A glycine leaves a gap among the side chains on one helix of the tail terminator, the target of this nanobody. Leucines and a methionine lie near it, and a loop glutamine and neighbouring strands make a more polar edge.

Target sequence: MNLQSLKATLEAALAGQAEVVVGFPKSNAKAPFVAIRPLTLIEGDEGTAITGDFMTLDDQTSAYCAGASVEASYNLALLVMGACQATRVDGYVLTTSMGYSGALVEGLYESQVTIQHNRGGI

Starting nanobody: QLQLVESGGGLVQAGGSMRLSCAASRNVDDFILGWHRQAPGKQRELVAKILLDVPFYADSVKGRFTISRDNTKNTVYLQMNSLKVEDTAVYYCAAFDVFNSQEYWGQGTQVTVSS

A model of the two together, with the target as the first chain:
Amino acid sequence: MNLQSLKATLEAALAGQAEVVVGFPKSNAKAPFVAIRPLTLIEGDEGTAITGDFMTLDDQTSAYCAGASVEASYNLALLVMGACQATRVDGYVLTTSMGYSGALVEGLYESQVTIQHNRGGI
Amino acid sequence: QLQLVESGGGLVQAGGSMRLSCAASRNVDDFILGWHRQAPGKQRELVAKILLDVPFYADSVKGRFTISRDNTKNTVYLQMNSLKVEDTAVYYCAAFDVFNSQEYWGQGTQVTVSS
């Protein structure tokens, strides 16, 4: 799945409530934001992604939802789930699950959504 | 654990309106509630869903269909206006529990749009 297509889907659904970034936020990033990346992408190595269109090679993409409070991060994660669950993006029907909620990460509260990519069917 | 019961389906002429209802057996305030449909020989497709009072629609129904919910009755509605023959399908109510990723389905209600 092309993560730029997922980014566009989330931007439309969030309607400016949070910035959507592909990859990793900068160390001084301000909440609210959603960072999307493949589940296997390790922080600190931005060169591991395929250049141009950032493509995932596994069935899963992580959305990290950052907020100034536990509740803000959790509600942002719910909106991500609402936007993605059963939605067709780039030929994939998406399914979602909540990974964790309200973790303190680099001064922000973070909730994680796992987005699974099932090719075009039931 | 959670039961969904659709009602309101039937036969309607093209250009007409119909309202579907789906009653949940318990509180679903934190669920993604939605409607899917399956026409004969086709894959089931999303029609509309709603979470935190934010609706999402398939392009094929935008401007014609409205999803809404009444949390006091644990009920989700689909108002269908300007119906077309291609809207003919079995319509299924669905509820997705965001906490445990559990999906629940109703038995379906037939909507038939004639002429």

Numbering runs sequentially along each chain. All structures here are predicted, and every change in binding is a computer model's judgement of them, not a measurement. Each variant is made from and compared with the reference, the best design so far.

Problem: What does V98K do in the binder's CDR3?

Solution: The variant is far inferior by the score. Binder Val98 rests against target Leu78 and Met81, whereas lysine yields no reliable pose. A long, charged side chain probably suits this greasy patch poorly.

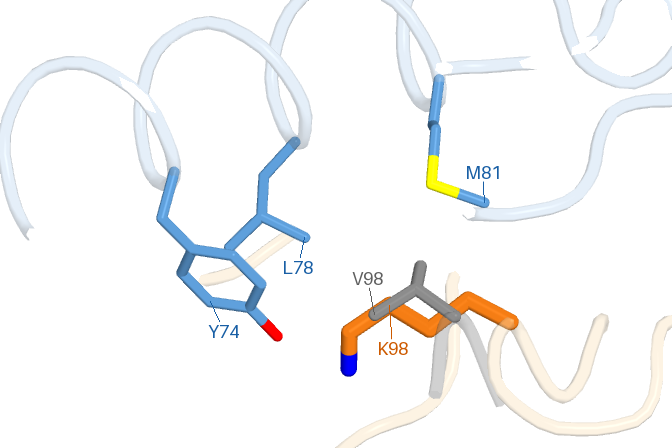
V98K is shown with the old side chain gray, the new one orange, and target Tyr74, Leu78 and Met81 blue. The close-ups each come from a single predicted structure, whose polar contacts are dashed; the text counts only contacts that most of the models share.

Problem: How does I32W in CDR1 fare?

Solution: By the score, it is far inferior. Binder Ile32 fits against target Met81, Gly82 and Gln85. With tryptophan the complex becomes uncertain, perhaps because the rings need too much room.

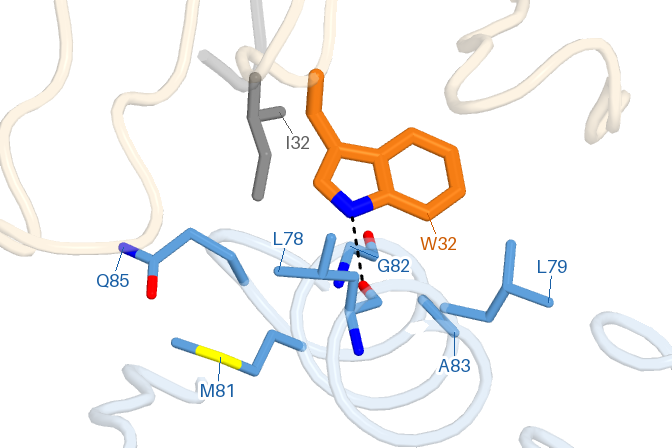
I32W is shown with target Leu78, Met81, Gly82 and Gln85.

Problem: What comes of adding a hydroxyl in CDR2 with F56Y?

Solution: The variant is about level with the reference. Tyrosine keeps the ring's contacts with target Ala13, Gly82 and Ala83 and adds a hydrogen bond to the Leu79 backbone. That bond may only repay the cost of taking the hydroxyl out of water.

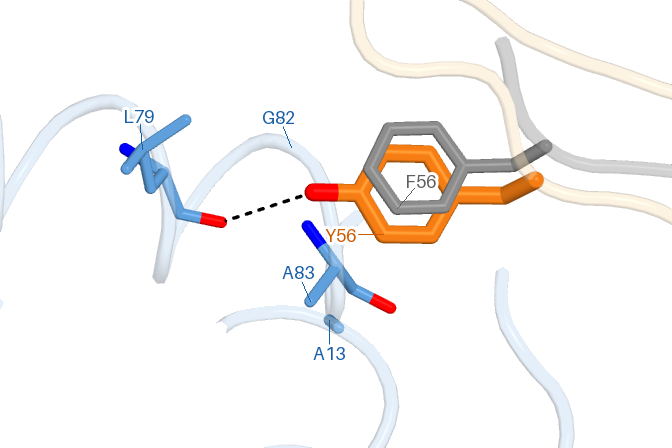
F56Y is shown with target Ala13, Leu79, Gly82 and Ala83.

Problem: What if CDR1 takes a small, polar side chain through I32S?

Solution: The result is far inferior by the score, with no dependable pose. Serine probably cannot replace isoleucine's packing around target Met81 and Gly82. Together with tryptophan, it suggests that size matters here.

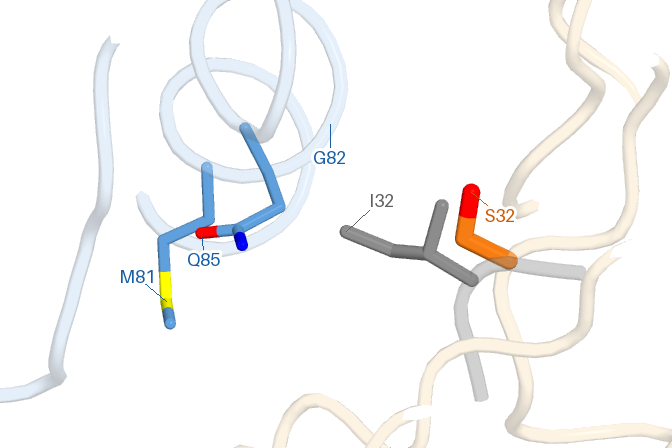
I32S is shown with target Met81, Gly82 and Gln85.

Problem: How does L52N in CDR2 compare?

Solution: The score is essentially unchanged. Binder Leu52 touches target Leu78, while asparagine makes no lasting contact, so that packing seems to add little in this design.

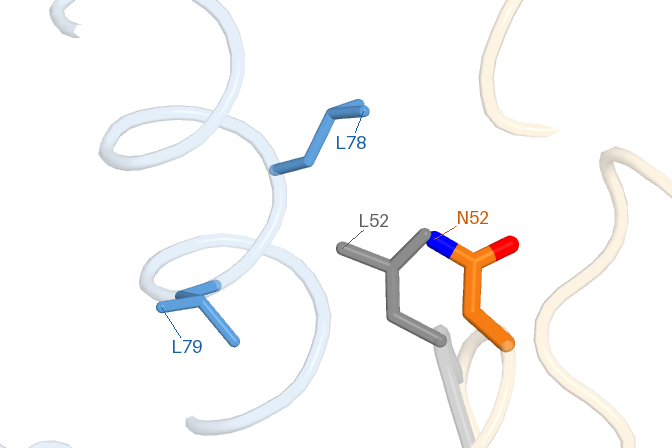
L52N is shown with target Leu78 and Leu79.

Problem: What about L52V, which is shorter but still hydrophobic?

Solution: It also roughly ties with the reference. Valine loses the contact with target Leu78, and binder Ile32 loses target Gln85, at no evident cost. Leucine stays.

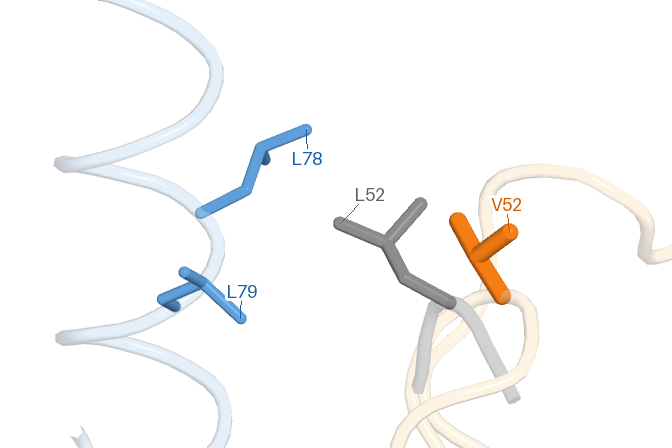
L52V is shown with target Leu78 and Leu79.

Problem: What happens when K49L removes a charge from CDR2?

Solution: The variant is far inferior by the score. Binder Lys49 hydrogen-bonds to target Thr87 and the backbone of Gly82 and Gln85, where the helix ends. Helix ends of this kind expose carbonyl oxygens that suit a positive amine. Leucine's side chain cannot bond to them, which may explain why no trustworthy pose emerges.

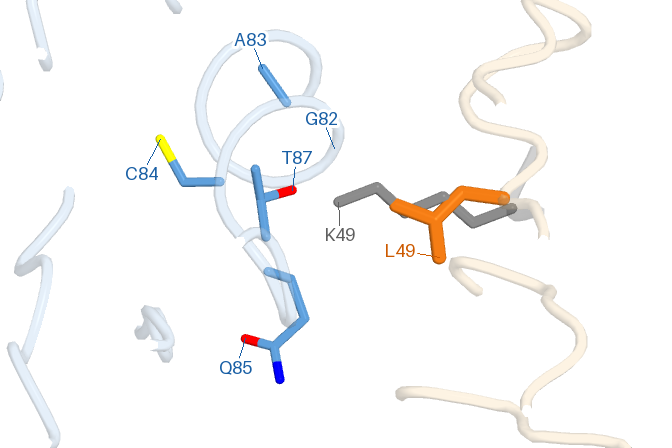
K49L is laid onto the earlier design's pose, beside target Gly82, Gln85 and Thr87.

Problem: What does the extra methyl of S101T do in CDR3?

Solution: It leaves the variant inferior by the score. Binder Ser101 only grazes target Thr96, Ser97 and Met98, yet with threonine the pose is uncertain. Such light contacts do not explain the drop.

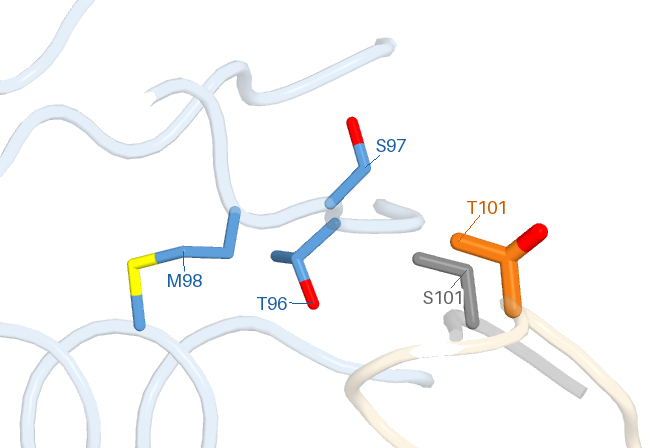
S101T is shown with target Thr96, Ser97 and Met98.

Problem: How does F96Q, trading a CDR3 ring for an amide, turn out?

Solution: It is far inferior by the score. Binder Phe96 lies against target Gln85, and the variant cannot be placed with confidence. A flexible amide may lack the broad, rigid face that a ring offers.

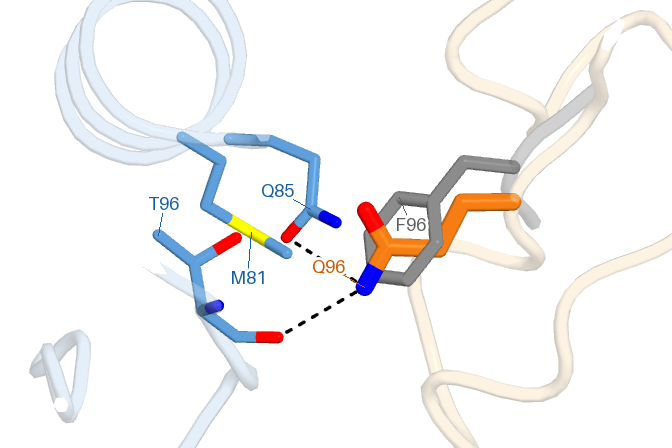
F96Q is shown with target Met81, Gln85 and Thr96.

Problem: What follows from V28D in CDR1?

Solution: The variant is superior by the score and becomes the reference. Neither valine nor aspartate holds a contact with the target, so the interface does not explain the gain.

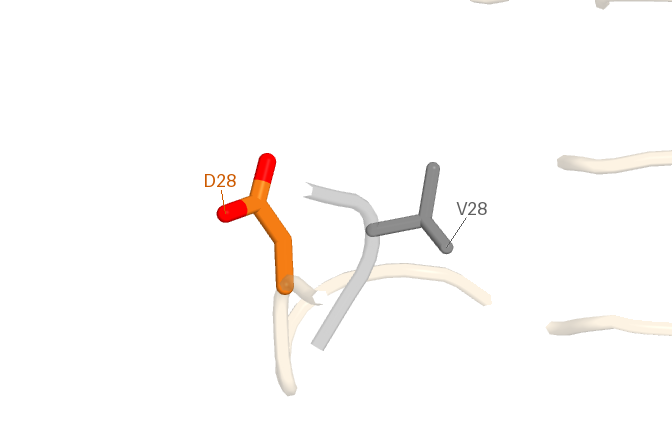
V28D is shown with no target residue near enough to draw.

Problem: How does V98P in CDR3 fare?

Solution: By the score, it is inferior. Proline meets target Leu78 and Met81 as valine does, so the cost may lie in its constrained backbone or missing amide hydrogen.

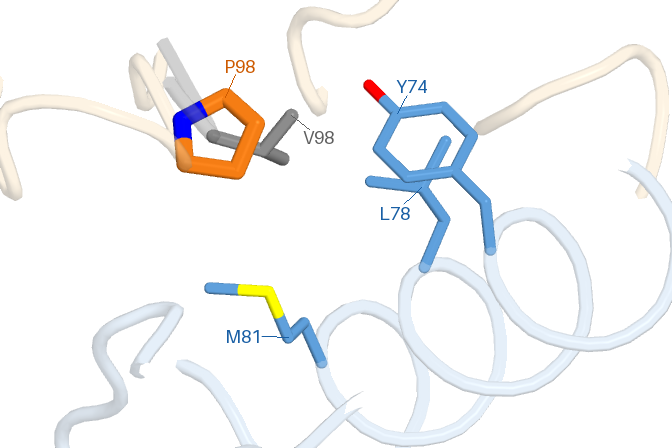
V98P is shown with target Tyr74, Leu78 and Met81.

Problem: What do L51V in CDR2 and S101G in CDR3 do together?

Solution: The pair is far superior by the score, and both substitutions join V28D in the reference. Binder Val51 keeps leucine's contact with target Leu78 and adds Leu79, while binder Leu52 gains target Asn75 and Leu79. Glycine gives up the hydrogen bond that Ser101 makes to the target Thr96 backbone in the preceding reference, and binder Ile32 loses target Gln85. CDR2 may sit more snugly on the helix, but neither substitution can be credited alone.

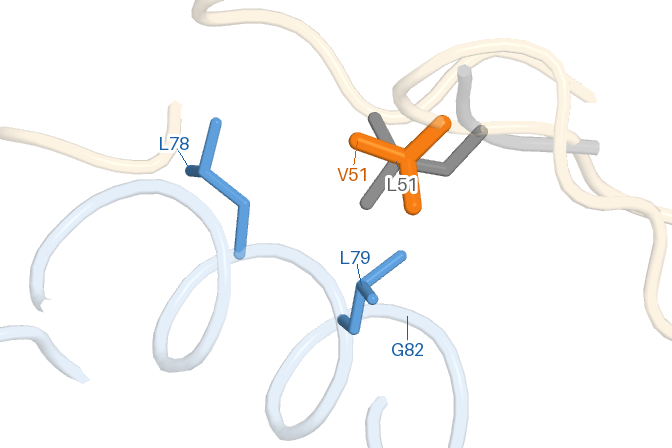
L51V is shown with target Leu78, Leu79 and Gly82.

Problem: What is the effect of F31N in CDR1?

Solution: The score stays about the same. Neither side chain steadily engages the target. Binder Asp30 picks up packing with target Tyr74 and Leu78 without clear benefit, and Phe31 remains in the binder.

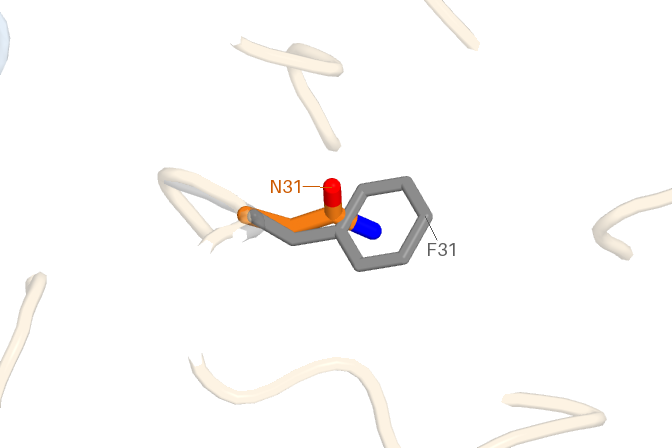
F31N is shown with no target residue near enough to draw.

Problem: How does F96H in CDR3 compare?

Solution: It is superior by the score and is carried forward. Histidine still lies against target Gln85 and now hydrogen-bonds to it and to the target Thr96 backbone. Binder Val98 gains a backbone-to-backbone bond with target Met98, binder Ile32 regains target Gln85, and framework Leu46 reaches target Ala86, although binder Val51 loses target Leu79. Given the glutamine result, histidine probably helps by combining a ring with polar atoms.

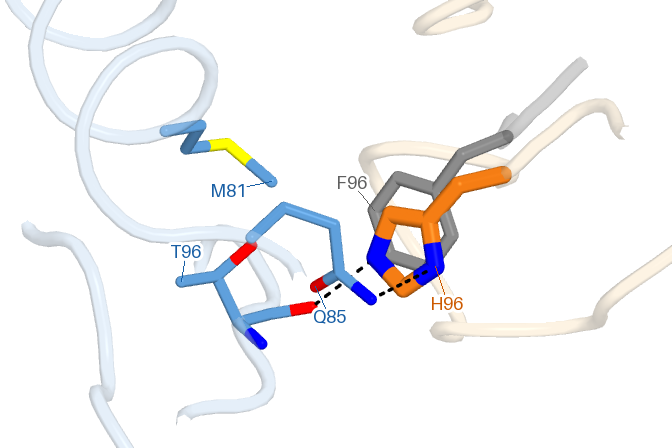
F96H is shown with target Met81, Gln85 and Thr96.

Problem: What happens when I32D brings a charge into CDR1?

Solution: The variant is far inferior by the score. Isoleucine's packing with target Met81 and Gln85 disappears, as does the bond from binder Lys49 to target Thr87. Along with tryptophan and serine, aspartate points to a need for a medium-sized hydrophobic side chain.

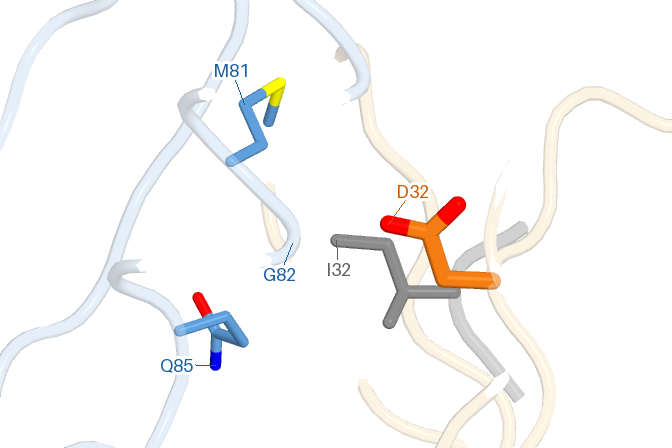
I32D is shown with target Met81, Gly82 and Gln85.

Problem: What does F99P do in CDR3?

Solution: By the score, the result is inferior. Binder Phe99 leans on target Tyr74 and Met98, whereas proline merely brushes Tyr74. Binder His96 loses both hydrogen bonds and binder Ile32 leaves target Gln85, suggesting that proline reshapes the loop. New packing by binder Asp30, Ile32 and Val51 along the helix apparently does not compensate.

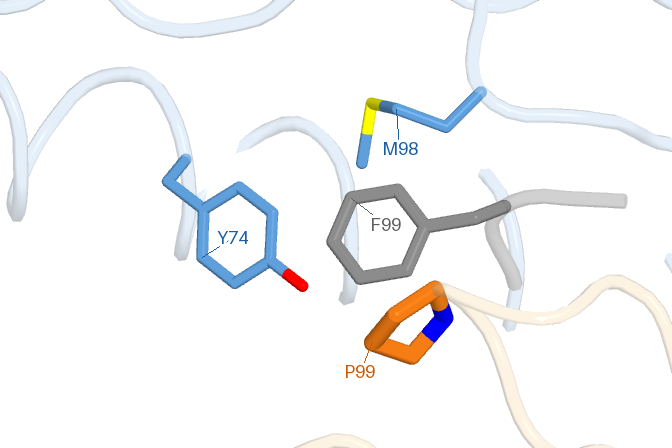
F99P is shown with target Tyr74 and Met98.

Problem: And what of F99M at the same position?

Solution: It is about even with the reference, which keeps phenylalanine. Methionine holds target Met98 but lets go of Tyr74, so the tyrosine contact appears dispensable.

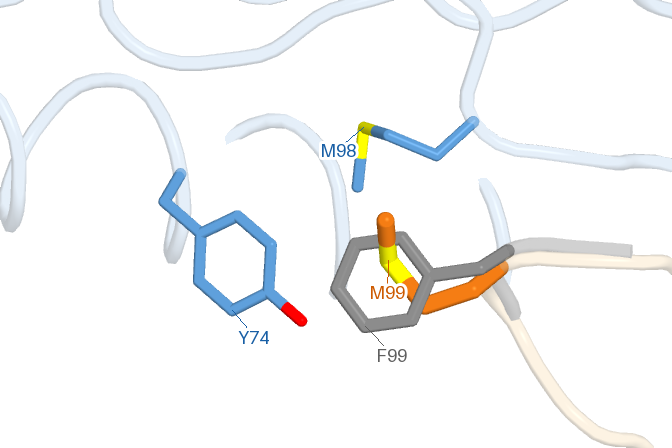
F99M is shown with target Tyr74 and Met98.

Problem: How does G101T in CDR3 turn out?

Solution: The score hardly moves, and glycine stays. Binder Gly101 skims target Thr96 and Ser97, while threonine settles against target Thr95. Since threonine here is inferior in the starting design, its effect seems to depend on the surrounding sequence.

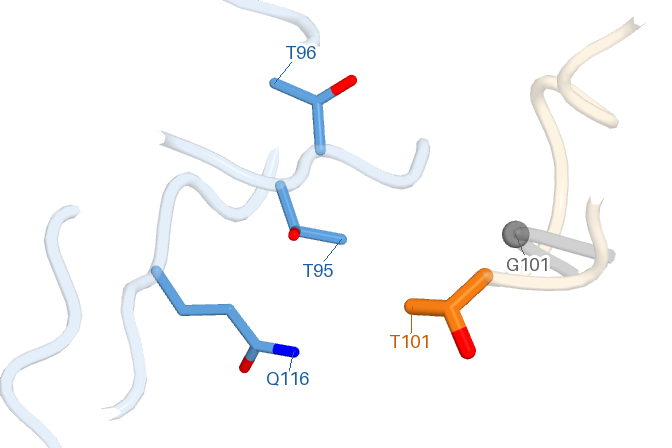
G101T is shown with target Thr95, Thr96 and Gln116.

Problem: What results from combining F56K in CDR2 with V98Y in CDR3?

Solution: The pair is far inferior by the score and gives no reliable complex. In the reference, binder Phe56 covers target Gly82 and Ala83, while binder Val98 meets target Leu78 and Met81 and bonds to the Met98 backbone. Charge on the first patch, bulk on the second, or both could be responsible.

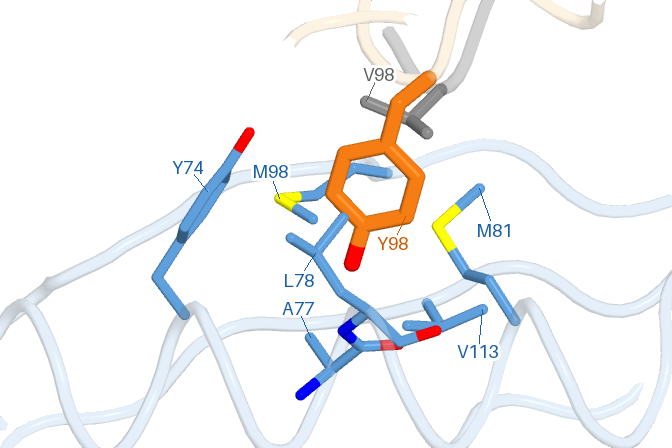
V98Y is laid onto the earlier design's pose, beside target Tyr74, Leu78, Met81 and Met98.

The best design overall carries V28D, L51V, F96H and S101G. It is far superior to the start by the score, and its interface is predicted with confidence.

Final sequence: QLQLVESGGGLVQAGGSMRLSCAASRNDDDFILGWHRQAPGKQRELVAKIVLDVPFYADSVKGRFTISRDNTKNTVYLQMNSLKVEDTAVYYCAAHDVFNGQEYWGQGTQVTVSS

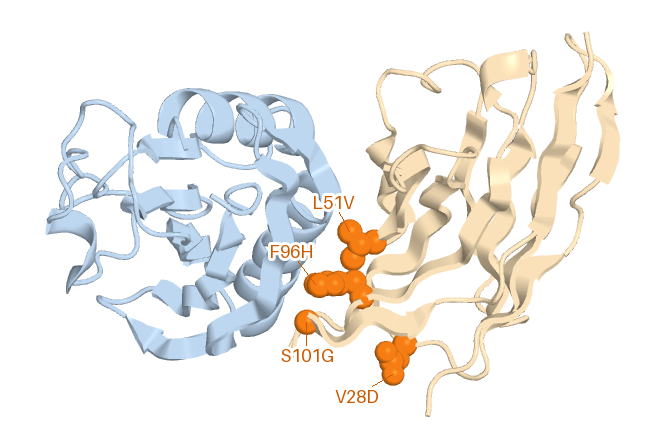
The whole final complex is shown with the target pale blue, the binder pale orange, and side chains that differ from the start as orange spheres.

The predictions favor a binder that covers the target helix with well-fitted hydrophobic side chains. Binder Ile32 and Val98 sit on target Met81, binder Val51, Leu52 and Val54 line target Leu78 and Leu79, and an aromatic ring at binder position 56 lies over target Gly82 and Ala83. At the polar edge, they favor binder Lys49 bonding to the helix end and target Thr87, and binder His96 bridging target Gln85 and Thr96. They also favor Asp28 in the binder, for no reason the contacts reveal, and Val51 with Gly101, tested only as a pair.

Binder positions 31 and 52 appear tolerant in the designs tested, and position 99 accepts phenylalanine or methionine against target Met98. For predicted binding, the things to avoid in the binder are a bulky, small polar or acidic side chain at 32, leucine at 49, glutamine at 96, lysine at 98, proline at 98 or 99, and the combination of F56K with V98Y.